A nanobody against a Kitasatospora DUF952 protein

The target is a DUF952 domain-containing protein from Kitasatospora, possibly a single domain of the full protein. All structures and binding effects described here are computed, and none is measured.

Target sequence: MILHLAPLDDWLRDPGRPYSATSLLTDGYIHCSPDEPTALAVANVFFAAAPDPLMALLIEEDRVEPMIRWEAPTGDRPPGTAPDVLFPHIYGRLNRTAVVGLEKLERGPDGRWARFLPWS

Starting nanobody: QVQLQESGGGLVQAGGSLRLSCAAAGRSFSDYDMGWFRQAPGKEREFVGTMLSKDGSTYYADSVKGRFIISRDNAKNTVYLQMNSLKPEDTAVYYCAAALNLLAWIRGEAYWGQGTQVTVSS

Computed backbone of the complex, before any changes:
Amino acid sequence: MILHLAPLDDWLRDPGRPYSATSLLTDGYIHCSPDEPTALAVANVFFAAAPDPLMALLIEEDRVEPMIRWEAPTGDRPPGTAPDVLFPHIYGRLNRTAVVGLEKLERGPDGRWARFLPWS
Amino acid sequence: QVQLQESGGGLVQAGGSLRLSCAAAGRSFSDYDMGWFRQAPGKEREFVGTMLSKDGSTYYADSVKGRFIISRDNAKNTVYLQMNSLKPEDTAVYYCAAALNLLAWIRGEAYWGQGTQVTVSS
């Protein structure tokens, strides 16, 4: 199980077609996290100002049609992640059938992303 | 199966308002998350807003927040999109969609209407 963070608007763009994050154009792959603690660290570094709701898509690796590579972070490792963390990168548009669950991120009193809530 | 029919589209001047309706034929959709999407010529279909069945919570695309309002009348099996302060960039074919939850939409398991044209003149 791997996680991808996206605002709701981005995930629902062109919902009849495979999902494409902006990073697919700029970096060549879709960014994912190996677990919730790592995804939360990523949210607070790269999505601190993101509009509500920020979604975490729960992705079943075995259902993903494009190639997945587990790679070291580009540049500095996000604070709060393991020193040797590897990130799953999806090299292509994500087939939506690989998403098996949804969570919403919730901000704490300090305005930082604090936890994941089920989205139903 | 759920069959959806949009109505209420037309030509309107910038700054004007329209209300779109989406009715389900022959079936209650009170258990369905309802959504509105739009597609301008040569562009991808984009999310406009959704209303969740569970608690009636609404979420809107940033481009329409504060201008568009979704409402639902379960007795009439109808969801509405009130569009205020319309801009030329709101010109598109508007689609109603229904799914049992957002995961169903993500998996391509939504029902779609045929669309209704909205044209906003400058």

Numbering runs sequentially along each chain and follows no antibody scheme. The starting design engages the target through its framework, CDR2 and CDR3. Framework residues Phe37 and Trp112 rest against target Pro15, Phe47 covers target Leu8 and Leu12, and Arg45 makes a backbone hydrogen bond with target Asp14. Binder Leu52, Tyr59 and Leu102 gather around target Trp119, while the CDR3 stretch from Leu103 to Arg107 reaches target Trp11, Leu12, Arg96, Val99 and Val100. Each mutant is compared with the parent, meaning the best design so far, and every change is in the nanobody.

Ser53Ala, in CDR2, is predicted to be tolerated, with about the same binding as the parent. Neither side chain holds a steady contact with the target, so the hydroxyl seems dispensable. Elsewhere, binder Asp62 loses both a hydrogen bond and a like-charge approach to target Asp9, effects that may offset each other. The parent stays.

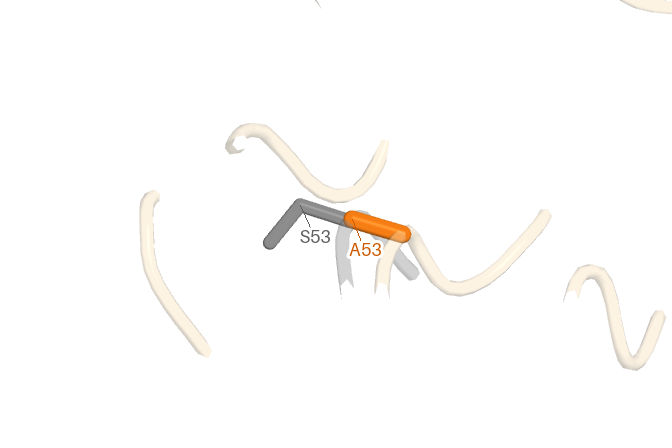
Ser53Ala, with the old side chain in gray and the new one in orange; target residues, blue in these close-ups, are too distant to be drawn here. Dashes in these pictures mark polar contacts in a single prediction; some don't hold up in repeat predictions, and the text doesn't count them.

Tyr59Ser is predicted to impair binding severely. In the parent, this CDR2 tyrosine lies against target Leu8, Pro53 and Trp119, a nonpolar group well suited to an aromatic ring. With serine, the complex cannot be modelled reliably, so there are no new contacts to compare. The short polar side chain probably cannot cover that surface, and Tyr59 is kept.

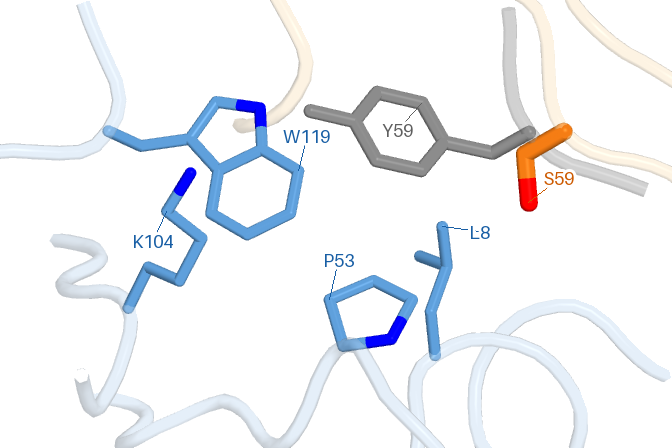
Tyr59Ser beside target Leu8, Pro53, Lys104 and Trp119.

Leu102His, in CDR3, is predicted to be highly damaging. The leucine offers a nonpolar surface to the indole of target Trp119, whereas the histidine mutant finds no dependable binding arrangement. A flat, polar ring may be a poor substitute for an aliphatic side chain here, though that is inferred from the parent alone. The change is dropped.

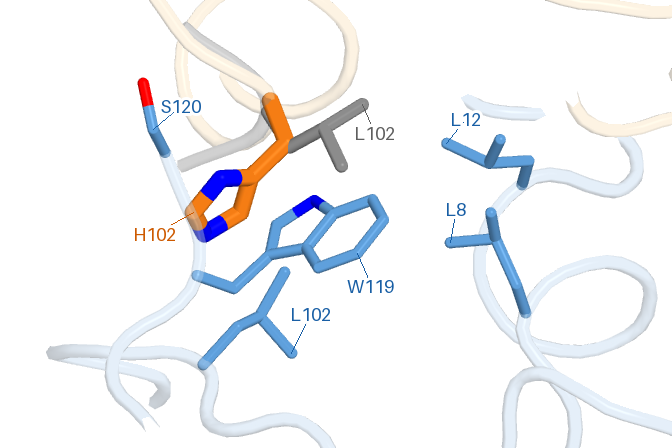
Leu102His with target Leu8, Leu12, Leu102, Trp119 and Ser120.

Leu52Gly is predicted to leave binding about the same. Removing this CDR2 side chain ends its contact with target Trp119, and binder Asp62 loses its hydrogen bond to target Asp9. Meanwhile, binder Leu102 reaches target Leu8, and binder Ile106 gains contact with target Leu57 and a hydrogen bond to target Arg96. Either these gains compensate or Leu52 contributes little. The parent is unchanged.

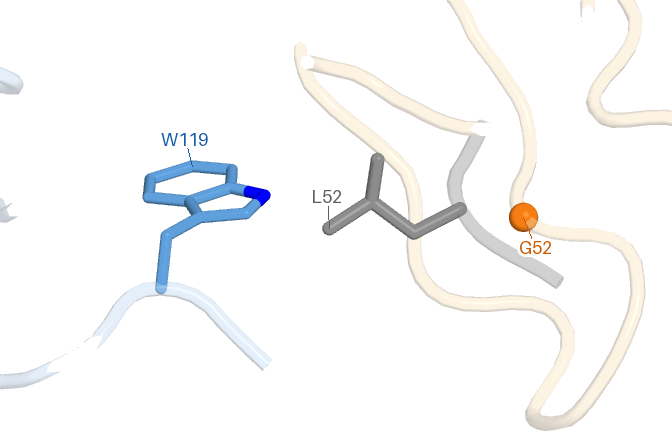
Leu52Gly next to target Trp119.

For Asp55Ser, also in CDR2, the prediction is no real change in binding. Neither residue touches the target consistently, which probably explains why removing the negative charge matters so little. A new contact between binder Leu102 and target Leu12 brings no clear benefit, and Asp55 stays.

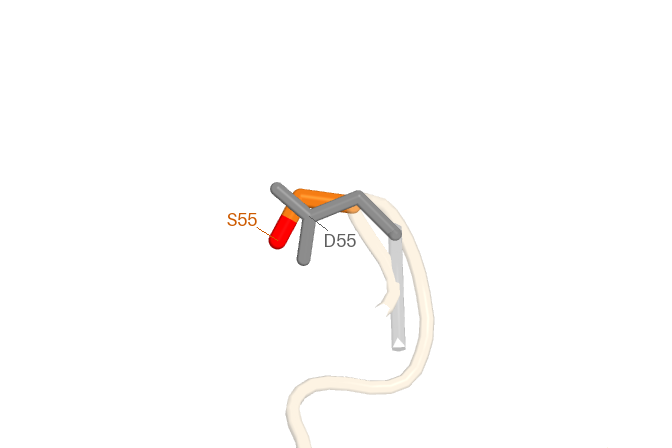
Ile-free view aside, Asp55Ser is shown with no target residue close enough to draw.

Ile106Val, in CDR3, is predicted to boost binding greatly. Isoleucine contacts target Trp11 and Arg96. Valine keeps both, adds target Leu12 and Pro15, and forms a backbone-to-backbone hydrogen bond with target Gly16. Although it is shorter by a methylene group, it touches more of the target, which suggests that the smaller side chain lets the loop settle close enough for the main chains to pair. This mutant becomes the parent.

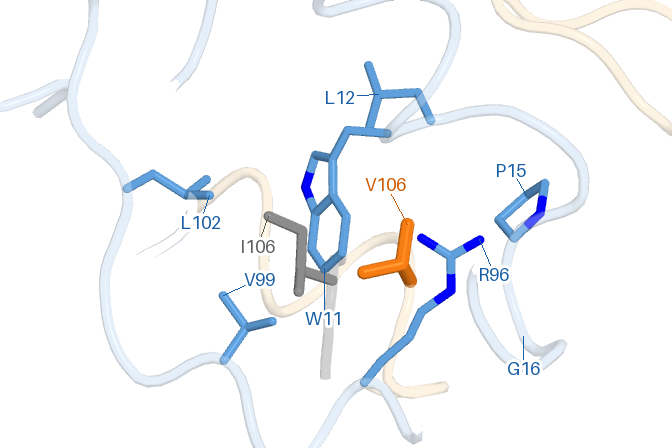
Ile106Val among target Trp11, Leu12, Pro15, Gly16, Arg96, Val99 and Leu102.

Leu102Trp is predicted to diminish binding. In the new parent, binder Leu102 touches target Trp119 and the target's own Leu102. Tryptophan retains these and extends to target Leu8 and Ser120, but its neighbors shift: binder Leu103 trades target Trp11 for Val100, and binder Val106 loses target Leu12 and the hydrogen bond to Gly16. The bulky ring appears to gain surface at the expense of the loop's fit, so leucine remains.

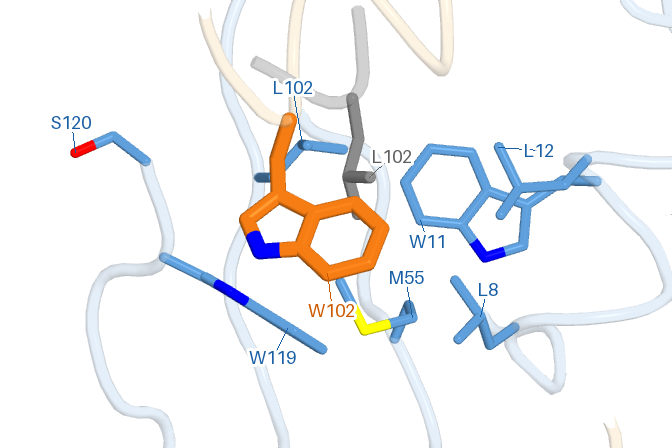
Leu102Trp with target Leu8, Trp11, Leu12, Met55, Leu102, Trp119 and Ser120.

A large drop in binding is predicted for Leu103His. This CDR3 leucine sits against target Trp11, Val99 and Leu102. Histidine still meets Val99 and Leu102 and picks up Gly101, but no longer reaches Trp11. Placing a polar ring on this hydrophobic patch, with no hydrogen bond in return, is a likely cost. The change is not carried forward.

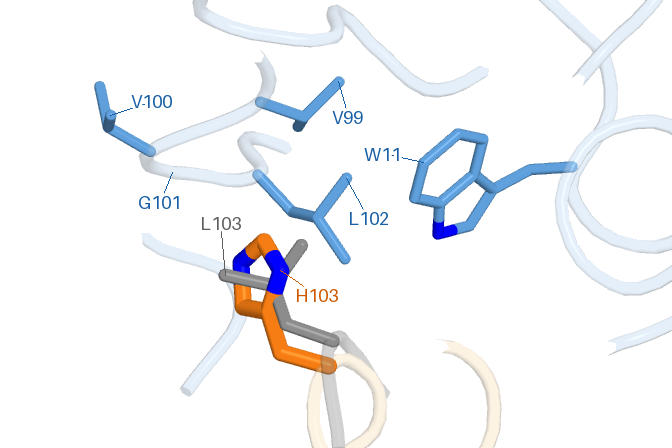
Leu103His beside target Trp11, Val99, Val100, Gly101 and Leu102.

Trp105Leu, in CDR3, is predicted to improve binding. The tryptophan leans on target Leu12, while leucine meets target Pro15, which the framework also touches. Binder Arg107 gains contact with target Arg96, and binder Leu102 slips away from target Leu102. A smaller hydrophobic residue may fit more easily beside the proline, although the exchange of contacts does not establish the cause. This mutant is the new parent.

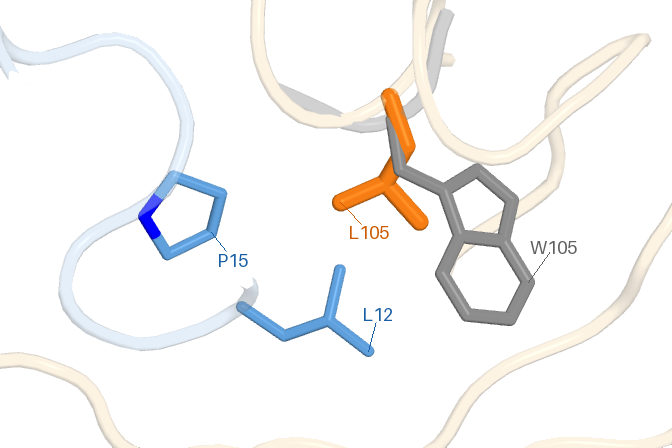
Trp105Leu with target Leu12 and Pro15.

Ala99Tyr is predicted to be advantageous. Neither alanine nor tyrosine at this CDR3 position makes a lasting contact with the target. Elsewhere, binder Leu102 regains target Leu102, and binder Val106 loses target Leu12. These small shifts do not explain the gain; an indirect effect on the loop's shape is possible. Tyr99 joins Leu105 and Val106 in the parent.

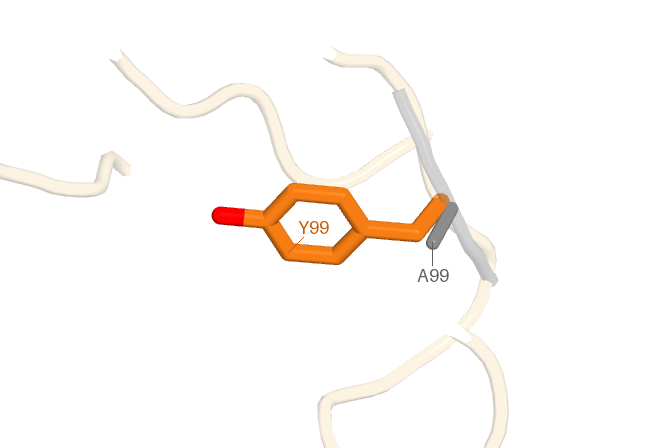
Ala99Tyr, with no target residue near enough to appear.

Val106Leu is predicted to diminish binding sharply. The parent's valine contacts target Trp11 and Arg96 and hydrogen bonds through its backbone to target Gly16. Leucine keeps the first two and adds target Leu12 and Pro15, yet the hydrogen bond disappears. Binder Leu105 also loses target Pro15, and binder Arg107 no longer lies against target Arg96. Since both leucine and isoleucine fare much worse than valine, their extra bulk probably holds the backbone away from Gly16. Valine is retained.

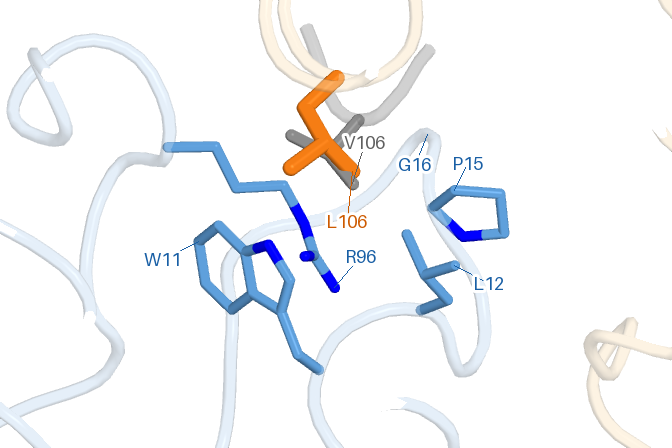
Val106Leu among target Trp11, Leu12, Pro15, Gly16 and Arg96.

Lys54Arg, in CDR2, is predicted to be tolerated, without a clear gain or loss. Lysine donates a hydrogen bond to the backbone of target Ser120, at the end of the chain, and arginine rests against the same residue without that bond. Both are long and positively charged, and the particular hydrogen bond seems to matter little. The parent keeps Lys54.

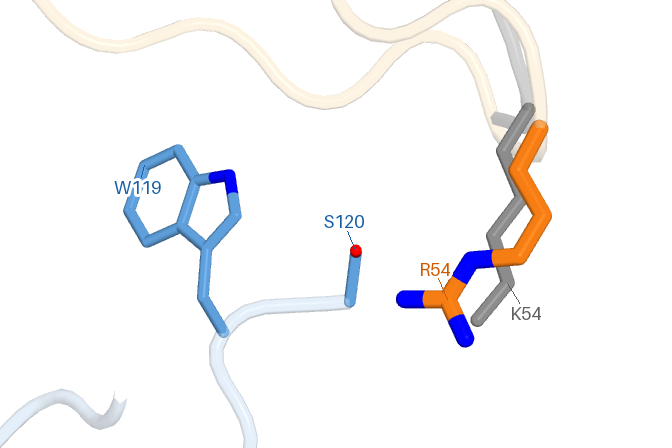
Lys54Arg near target Trp119 and Ser120.

Leu103Trp is predicted to impair binding. Leucine in the current parent touches target Val99, Val100 and Leu102. Tryptophan covers the same residues plus Gly101, while binder Arg107 loses its packing against target Arg96. Hydrophobicity alone is evidently insufficient. Together with the histidine result, this suggests that an aliphatic side chain fits the patch better than a rigid ring. Leu103 stays.

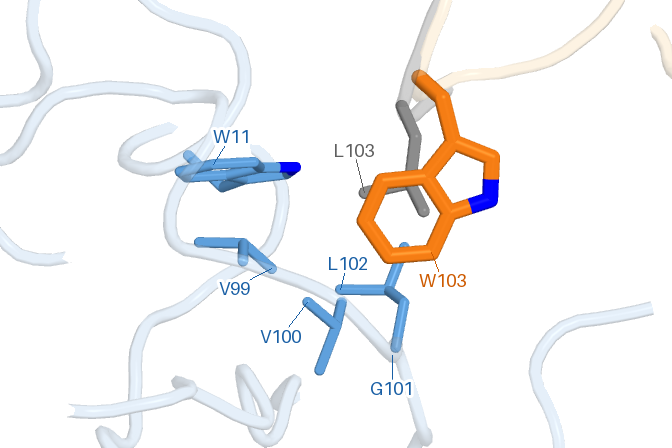
Leu103Trp beside target Trp11, Val99, Val100, Gly101 and Leu102.

With Leu52Met, predicted binding is essentially unchanged. Methionine takes over the leucine's contact with target Trp119, and no other contacts shift. A flexible nonpolar side chain of similar size appears to serve equally well, and the change is not adopted.

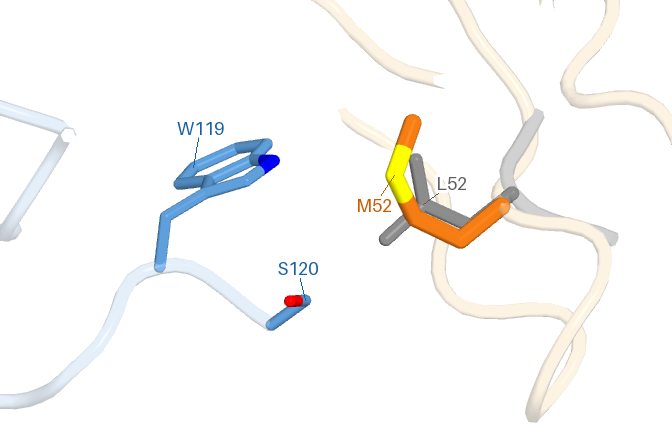
Leu52Met with target Trp119 and Ser120.

Tyr59Lys is predicted to be very damaging. The parent's tyrosine contacts target Pro53 and Trp119. Lysine still touches Trp119, but loses Pro53 and brings its positive charge close to target Lys104. An added hydrogen bond between binder Arg45 and target Asp14 does not make up for this. Repulsion may contribute, but uncharged serine also fares badly, so loss of the aromatic ring is the likelier shared cause. Tyrosine is kept.

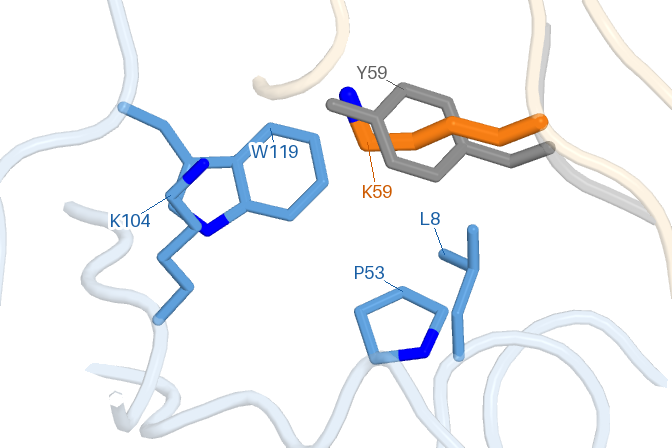
Tyr59Lys beside target Leu8, Pro53, Lys104 and Trp119.

Leu52Phe is predicted to impair binding strongly. Where leucine sits against target Trp119, phenylalanine only grazes it. Binder Tyr59 also loses Trp119, and binder Phe47 loses target Leu8 and Asp9. New hydrogen bonds, from binder Tyr59 to target Asp9 and from binder Arg107 to the backbone of target Thr97, do not compensate. As glycine and methionine are both tolerated, the likely problem is a rigid ring displacing its neighbors. The parent stands.

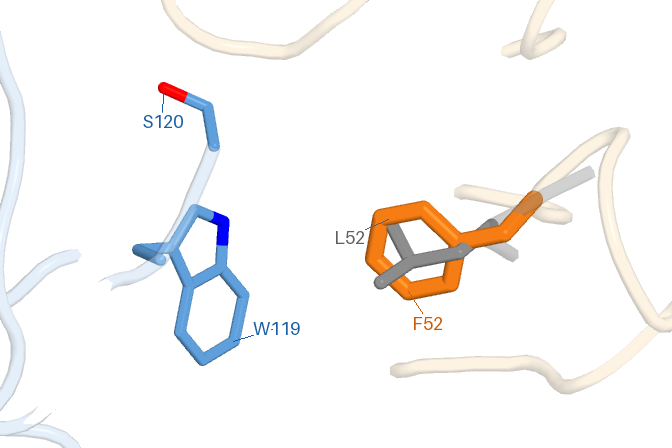
Leu52Phe next to target Trp119 and Ser120.

The best design is Ala99Tyr/Trp105Leu/Ile106Val, with all its changes in CDR3. It is predicted to bind far better than the starting nanobody, and its interface is modelled with confidence.

Final nanobody: QVQLQESGGGLVQAGGSLRLSCAAAGRSFSDYDMGWFRQAPGKEREFVGTMLSKDGSTYYADSVKGRFIISRDNAKNTVYLQMNSLKPEDTAVYYCAAYLNLLALVRGEAYWGQGTQVTVSS

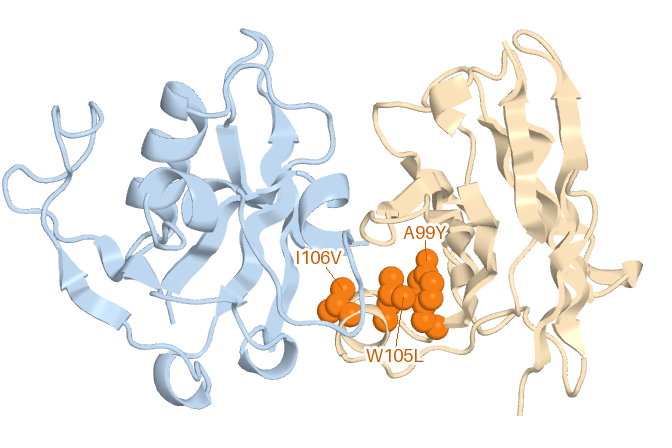
The whole final complex, with the target in pale blue, the nanobody in pale orange and the side chains that differ from the start as orange spheres.

For this target, the predictions favor closely fitted nonpolar side chains in a few places. Around target Trp119, they favor an aromatic residue at binder position 59, where tyrosine also covers target Pro53, and leucine at binder position 102. Against target Val99, Val100 and Leu102, they favor leucine at binder position 103. Near target Trp11 and Arg96, binder position 106 does best with valine, apparently small enough to allow backbone pairing with target Gly16. Leucine is preferred to tryptophan at binder position 105, beside target Pro15, and tyrosine to alanine at position 99, for reasons the contacts leave open. The framework contacts of Phe37, Arg45, Phe47 and Trp112 are present in both the starting and final designs, but their importance is untested.

Binder positions 53, 54 and 55 accept the modest changes tried, and position 52 accepts glycine or methionine. The predictions argue against serine or lysine at 59, histidine or tryptophan at 102 and 103, phenylalanine at 52, and leucine or isoleucine at 106. In these models, a larger side chain that touches more of the target tends to lose out when it disturbs the contacts of its neighbors.